# A minibinder against a response regulator receiver domain

The target was a response regulator receiver domain-containing protein from Alphaproteobacteria.

Target sequence: MDMCDLVEEAGFEAVLARDADHAIAILTGRLDITIVFTDIDMPGSMNGLKLAAAIRERWPPIEIIITTAGLAPDLSSLPARAIFLPKPLVPDDAIRTLQTLAP

Starting binder sequence: QRAAADGGYRNYAILAGNYSISSIWDRFMARVRRRMRENGISELEAVEQLSERALRRIASPEYRETFRRKLREKIEELEAAQ

Structure prediction before any mutation:
């Protein structure tokens, strides 16, 4: 079950961002984004931890889920209220987490 | 928007990661194959069922146009093979 399927099963519409700069561009142009689900490891100018910090600063209400297949980050490196989900994602846990964040 | 709650507002989630156009296409085709197995339908039927949603997920206009071209070519291929 891929991440688009999980997000949609939880009741969200998925929008794909190719990297952190693209995610910020989408956020700048839309008011209907409620969650950002980001890998830590991404190409481009920012990794997912930097993206999460930028989002929390500029769009405080947006919920942030951070995921990685690699080493779990130090919790002190996460922006406020960000959620960490390690890969491989357990579908029921991921869906439940997303549903708690739905408005 | 969410606080207004006076209708069927959609909630959108950005998925940020390494999503090249080729990886988006490969994931779509994997989903097509899964739908074929789960529902016992043809590849053409699965492509037609899944294509609109897949296009809606793509935010980049350039990527959406490339995806539409790949989709058209795939449908033509499948129709010719009938």
């Amino acid at each position: 079950m891929d991440m688009c399927d999980l997000v949609e099963e939880a009741g969200f519409e998925a929008v794909l961002a190719r990297d952190a700069d693209h995610a910020i561009a989408i956020l700048t142009g839309r008011l209907d984004i409620t969650i950002v689900f980001t890998d830590i490891d991404m190409p481009g100018s920012m990794n997912g931890l930097k993206l999460a910090a930028a989002i929390r600063e500029r769009w405080p209400p947006i919920e942030i889920i951070i995921t990685t297949a690699g080493l779990a980050p130090d919790l002190s490196s996460l922006p406020a209220r960000a959620i960490f989900l390690p890969k491989p994602l357990v579908p029921d846990d991921a869906i439940r987490t997303l549903q708690t964040l739905a408005p | 928007q969410r606080a207004a709650a006076d209708g069927g507002y959609r909630n959108y989630a950005i998925l940020a990661g390494n999503y090249s156009i080729s990886s988006i296409w490969d994931r779509f085709m994997a989903r097509v194959r899964r739908r074929m197995r789960e529902n016992g339908i043809s590849e053409l039927e699965a492509v037609e069922q899944l294509s609109e949603r897949a296009l809606r997920r793509i935010a980049s206009p350039e990527y959406r146009e490339t995806f539409r071209r790949k989709l058209r070519e795939k449908i033509e291929e499948l129709e010719a093979a009938q």

All structures and all effects of mutation described here were predicted by computer, not measured.

## The binder's strand and the adjoining loop

Mutant 1, Ala16Val with Tyr19Trp, came out far behind the starting sequence in the prediction. Binder Ala16 lay in a strand, its backbone hydrogen-bonded to target Phe37 and Asp39 and its methyl group beside Thr38 and Met42. Valine kept those bonds and reached further, to target Ala17, Asp19, Ala23 and Leu51, perhaps crowding the site. In the following loop, Trp19 retained target Leu16 but lost Ala17. Either mutation could have been responsible.

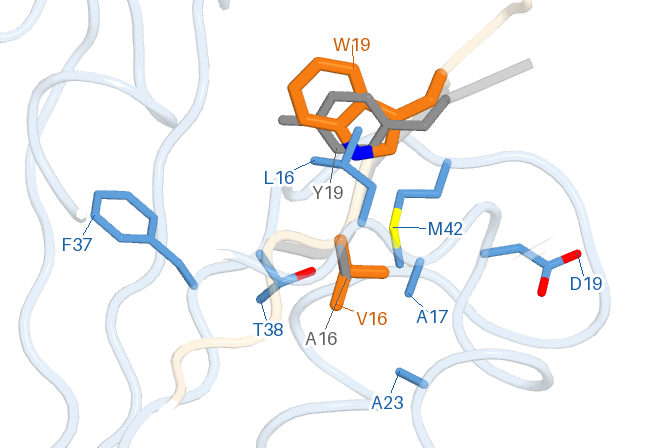
Ala16Val and Tyr19Trp near target Leu16, Phe37, Thr38 and Met42, with old side chains gray, new ones orange and target residues blue. These views use one predicted model apiece and draw its polar contacts as dashes; the text counts only contacts that most of the models share.

Mutant 2 combined Arg2Gln, Ala16Asn and Ile24Asn, and was predicted to diminish binding sharply. Its position on the target could not be modelled reliably. Binder Arg2 had touched target Pro103, and Ile24, in the first helix, had covered target Leu16. Polar asparagines may have been poor substitutes for the two nonpolar side chains.

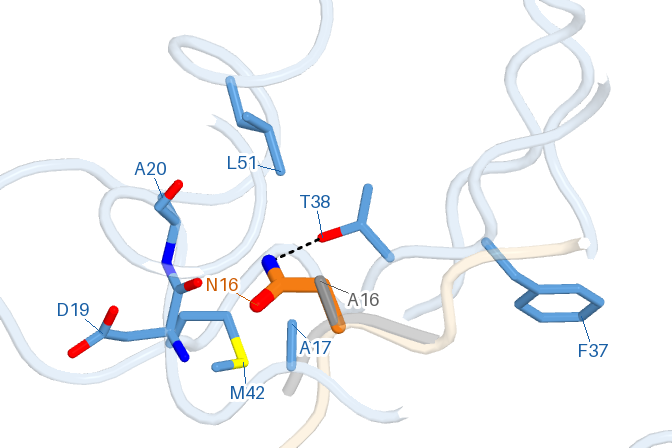
Ala16Asn with target Asp19, Phe37, Thr38 and Met42.

With Leu15Val and Ser20Thr in mutant 3, the modelled interface improved, and both mutations entered the parent sequence. Binder Val15 gave up target Ala14 and Phe37 but kept Met3, Cys4, Val7 and Leu16, along with its backbone bonds to target Val15 and Ala17. Valine favors strands, and its compactness may have helped binder Ala13 reach target Val7. Loop position 20 made no persistent contact in either form, although an indirect contribution remained possible.

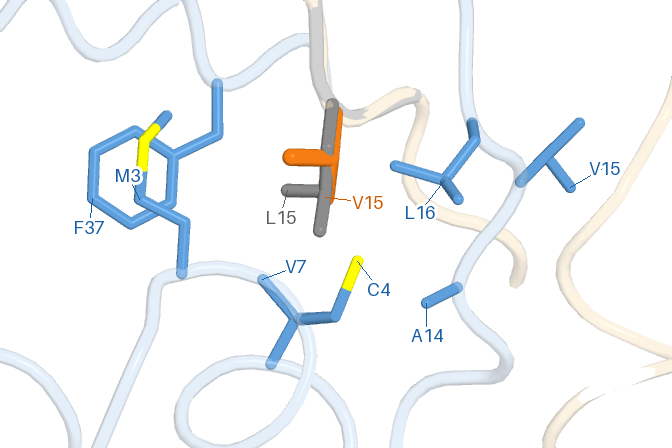
Leu15Val among target Met3, Cys4, Val7, Leu16 and Phe37.

## The helices and the target's acidic patch

Mutant 4 carried Arg34Gly, Arg53Asn and Arg57Ala, and fell far behind the parent sequence in the prediction. Arg34, in the binder's first helix, had formed a salt bridge with target Asp5. In the second helix, Arg53 had paired with target Glu8, and Arg57 with both acids. None of the replacements stayed in contact. Removing so much complementary charge probably hurt, and glycine may also have loosened the helix.

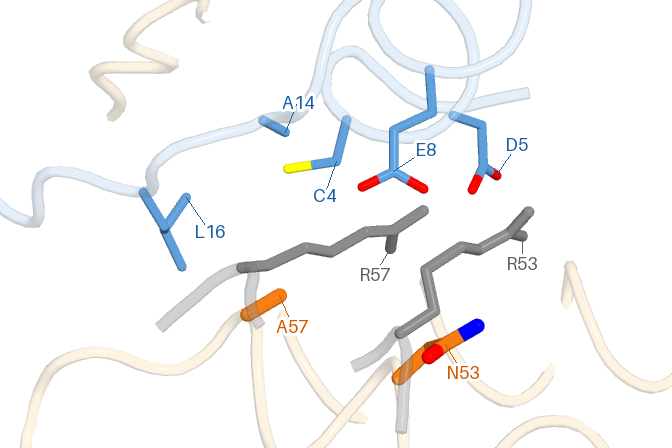
Arg57Ala and Arg53Asn opposite target Cys4, Asp5, Glu8 and Leu16.

The modelled interface also deteriorated greatly in mutant 5, which joined Ala16Ile, Arg34Gly and Arg53Met. No dependable complex emerged. The binder lost the charges that had met target Asp5 and Glu8 while gaining a branched side chain beside target Thr38, and these effects could not be separated.

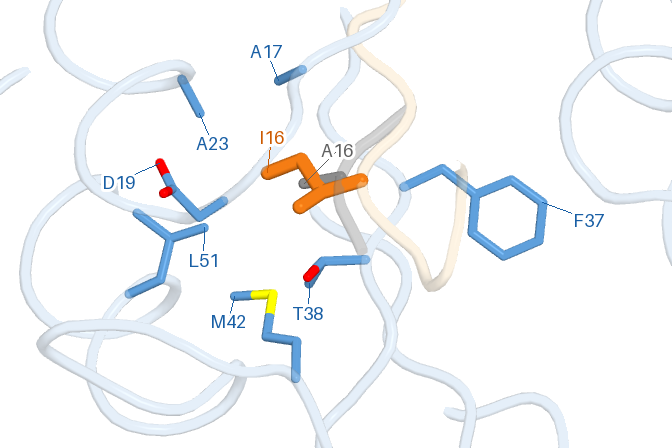
Ala16Ile with target Ala23, Phe37, Thr38 and Met42.

Mutant 6, Arg27Asn with Arg57Ala, was predicted to boost binding and became the parent sequence. In the binder's first helix, Arg27 had only grazed target Asp2, whereas asparagine hydrogen-bonded to it. Ala57 surrendered the salt bridges but nestled against target Ala14 and kept the backbone bond to Leu16. Arg57 was thus dispensable in this setting, which suggested that mutant 4 had suffered from losing Arg34, Arg53 or several arginines at once.

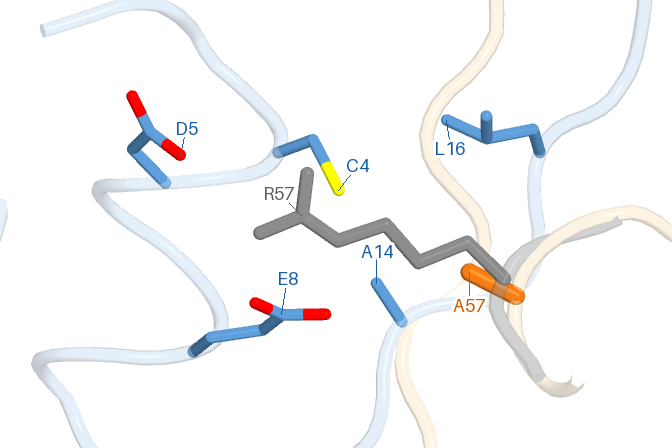
Arg57Ala beside target Asp5, Glu8, Ala14 and Leu16.

## The middle of the strand and the surrounding helices and loops

Val15Ile and Arg31His put mutant 7 far behind in the prediction, with no trustworthy placement of the binder. Isoleucine added bulk where binder Val15 had fitted among target Met3, Cys4, Val7 and Leu16. Histidine, shorter than arginine and mostly neutral, was unlikely to preserve the salt bridge from the binder's first helix to target Asp5. Either was a plausible cause.

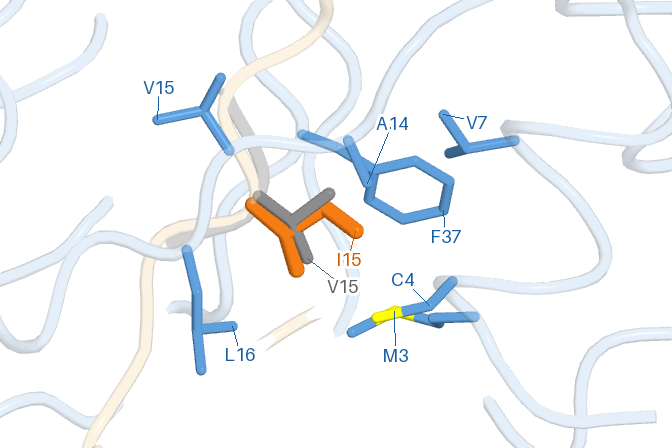
Val15Ile among target Met3, Cys4, Val7 and Leu16.

Mutant 8 brought together Ala16Met, Tyr19His and Ala57Val, and predicted binding diminished steeply. Binder Met16 stretched to target Ala20, Met42 and Leu51, His19 lost target Arg18, and Val57 added side-chain contact with target Leu16. Binder Gly17 lost its backbone bond to target Ala17, and Asn18 left target Pro43, suggesting that methionine had displaced the neighboring loop.

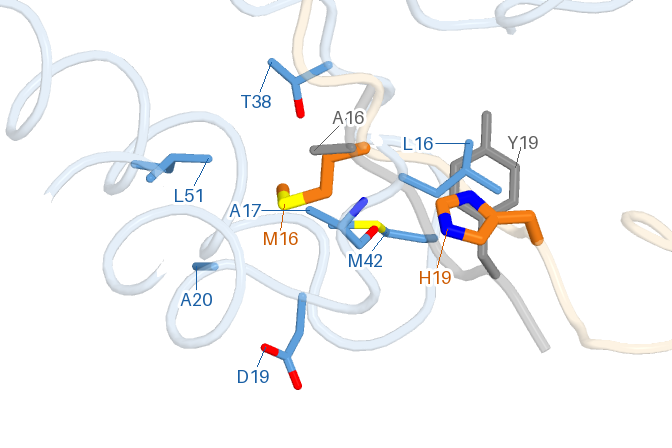
Ala16Met and Tyr19His near target Leu16, Thr38, Met42 and Leu51.

Mutant 9, bearing Ile21Pro, Ala59Pro and Ser60Leu, came out ahead in the prediction, and all three mutations were carried forward. In the loop after the binder's second helix, Pro59 lay against target Val15 and Leu16, whereas alanine had met Ile26. Leu60 rested on target Arg18 and His22, which serine had scarcely reached. Better nonpolar coverage and a stiffer loop may both have helped. Position 21, at the start of the first helix, remained away from the target.

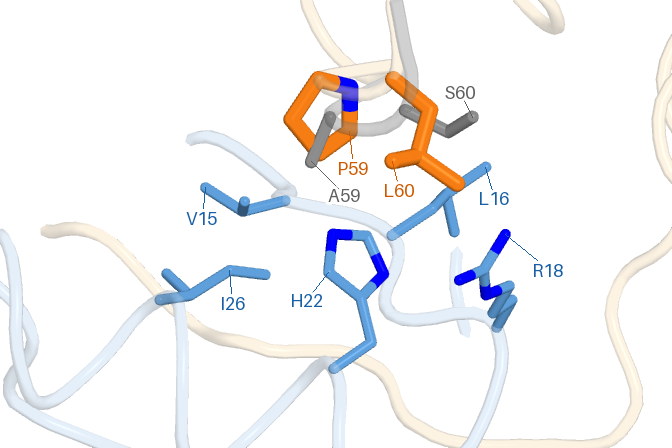
Ala59Pro and Ser60Leu with target Val15, Leu16, Arg18, His22 and Ile26.

In mutant 10, Ala13Pro with Ile58Ala, the modelled interface deteriorated severely, and the binder's placement became uncertain. Binder Ala13 had formed backbone bonds with target Glu13 and Val15. Proline lacks an amide hydrogen and probably disrupted that pairing. The loop residue Ile58 had merely brushed target Leu16, though it might have supported the binder's own fold.

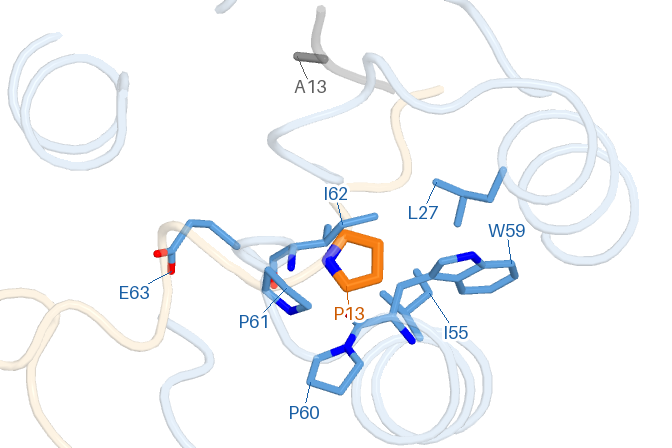
Ala13Pro, with the mutant laid onto the parent's pose and target Leu27, Ile55, Trp59 and Ile62 among the residues drawn.

## Side chains along the strand and at its ends

Tyr12Val and Ile14Leu left mutant 11 about level with the parent sequence in the prediction, and neither was kept. Binder Val12 lost target Glu13 and Arg30 but retained Asp32, Ile33 and the backbone pairing with Thr34. Leu14 preserved isoleucine's hydrophobic contacts with target Ile26, Leu27, Ile33 and Val36, adding Ala17 and Ala23. Both positions appeared tolerant, unless a gain had masked a loss.

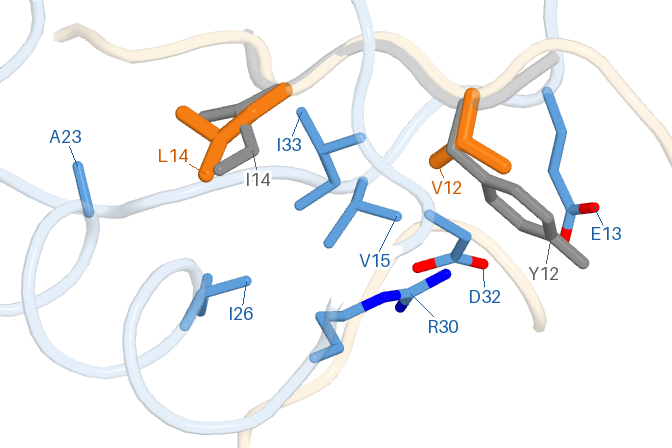
Ile14Leu and Tyr12Val with target Ala23, Ile26, Arg30, Asp32 and Ile33.

Mutant 12, Asn11Gly with Tyr12Ala, was predicted to diminish binding. In the loop preceding the binder's strand, Gly11 kept its backbone bond to target Glu13 but lost Phe12 and Pro103. Ala12 touched the same target residues as Val12 had, so the difference may have come from the missing asparagine, the flexibility of glycine or alanine's weaker preference for strands.

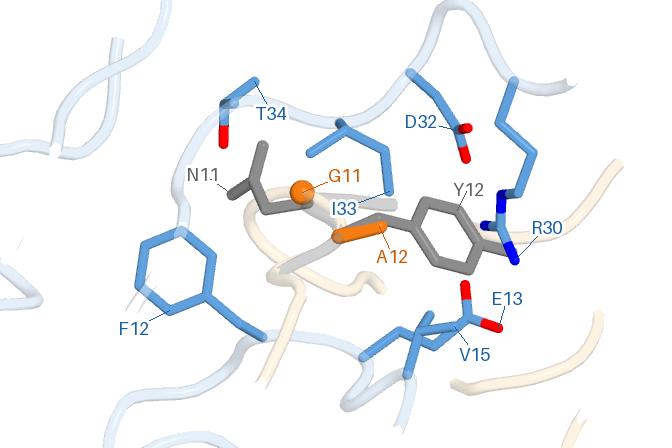
Tyr12Ala and Asn11Gly near target Phe12, Glu13, Asp32 and Ile33.

Mutant 13 contained Arg10Asn, Ala13Tyr and Leu60Gln, and ended far behind in the prediction. The binder docked differently. Its Tyr13 paired with the backbone of target Phe37 instead of Glu13 and Val15, its Asn10 left target Glu13, and its Gln60 exchanged target Arg18 and His22 for a hydrogen bond to Asp32. The aromatic ring may have been too large for alanine's niche beside target Val7 and Phe12.

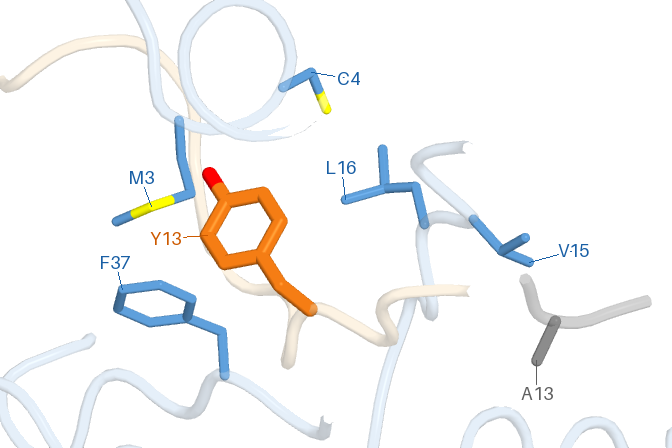
Ala13Tyr, with the old binder laid onto the new pose, beside target Met3, Cys4, Leu16 and Phe37.

Predicted binding dropped heavily for mutant 14, Ala16Gly with Leu60Tyr, and no reliable arrangement was found. Glycine removed the binder's methyl group beside target Thr38 and may have made the strand too flexible. Tyrosine might also have fitted poorly against target Arg18 and His22.

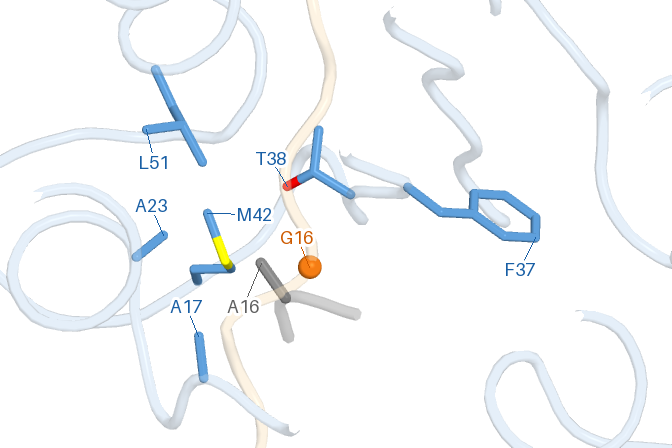
Ala16Gly, with the mutant laid onto the parent's pose, near target Phe37, Thr38 and Met42.

The modelled interface was essentially unchanged in mutant 15, which combined Ile14Leu, Gly17Ala and Tyr63Asp, so the parent sequence stood. Binder Leu14 again extended to target Ala17 and Ala23, and the new alanine kept glycine's backbone bond to target Ala17. In the binder's third helix, Asp63 replaced tyrosine's contact with target Arg18 by a salt bridge, perhaps an even trade at an exposed site.

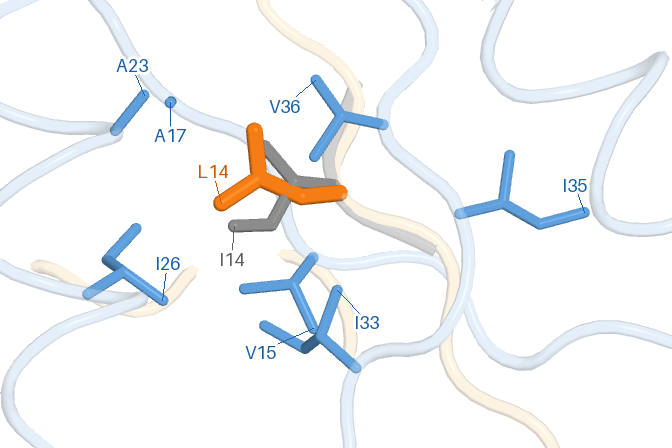
Ile14Leu among target Ala17, Ala23, Ile26, Ile33 and Val36.

Mutant 16, with Ile14Trp, Ala16His and Arg31Lys, came out far behind in the prediction. Binder Trp14 reached target Leu51 but lost Leu27 and Ile33, and His16 hydrogen-bonded to target Thr38. Lys31 preserved the salt bridges to target Asp5 and Glu8. As in mutant 8, binder Gly17 lost its backbone bond, hinting that the larger rings had pushed the end of the strand aside.

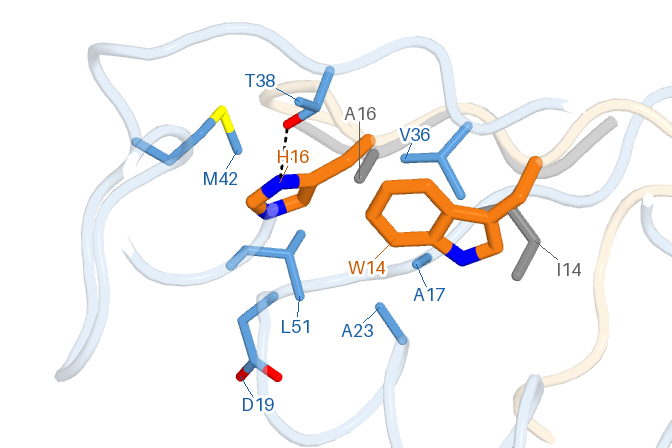
Ile14Trp and Ala16His near target Ala23, Val36, Thr38, Met42 and Leu51.

## What this target wants from a binder

The best design was mutant 9, which came out far ahead of the start in the prediction and had a confidently modelled interface. It carried Leu15Val, Ser20Thr, Ile21Pro, Arg27Asn, Arg57Ala, Ala59Pro and Ser60Leu.

Final binder sequence: QRAAADGGYRNYAIVAGNYTPSSIWDNFMARVRRRMRENGISELEAVEQLSERALRAIPLPEYRETFRRKLREKIEELEAAQ

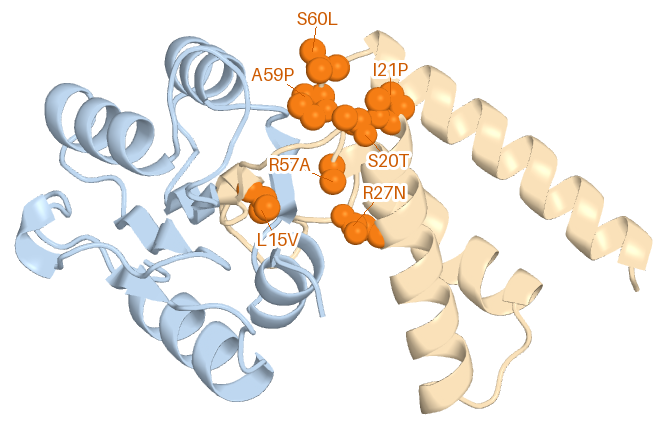
The final complex, with the target pale blue, the binder pale orange and side chains that differ from the start as orange spheres.

The predictions favored a binder strand, spanning positions 12 to 16, that paired through its backbone with target Glu13 to Ala17 on one side and Thr34 to Asp39 on the other. Its preferred side chains were modest and nonpolar: alanine at 13 and 16, isoleucine or leucine at 14, and valine at 15. Position 12 accepted tyrosine or valine, and the preceding Asn11 covered target Phe12.

Around the strand, the predictions favored positive charges at binder positions 31, 34 and 53, facing target Asp5, Glu8 and Glu13. The best design also placed asparagine at 27 beside target Asp2, alanine at 57 beside Ala14, Tyr19 and Pro59 over Leu16, and Leu60 against Arg18 and His22.

Because mutations always came in groups, these preferences were inferences. The predictions argued against proline or large rings at binder positions 13 to 16, against stripping several arginines from the helices, and most consistently against replacing Ala16, even when the replacement touched more of the target.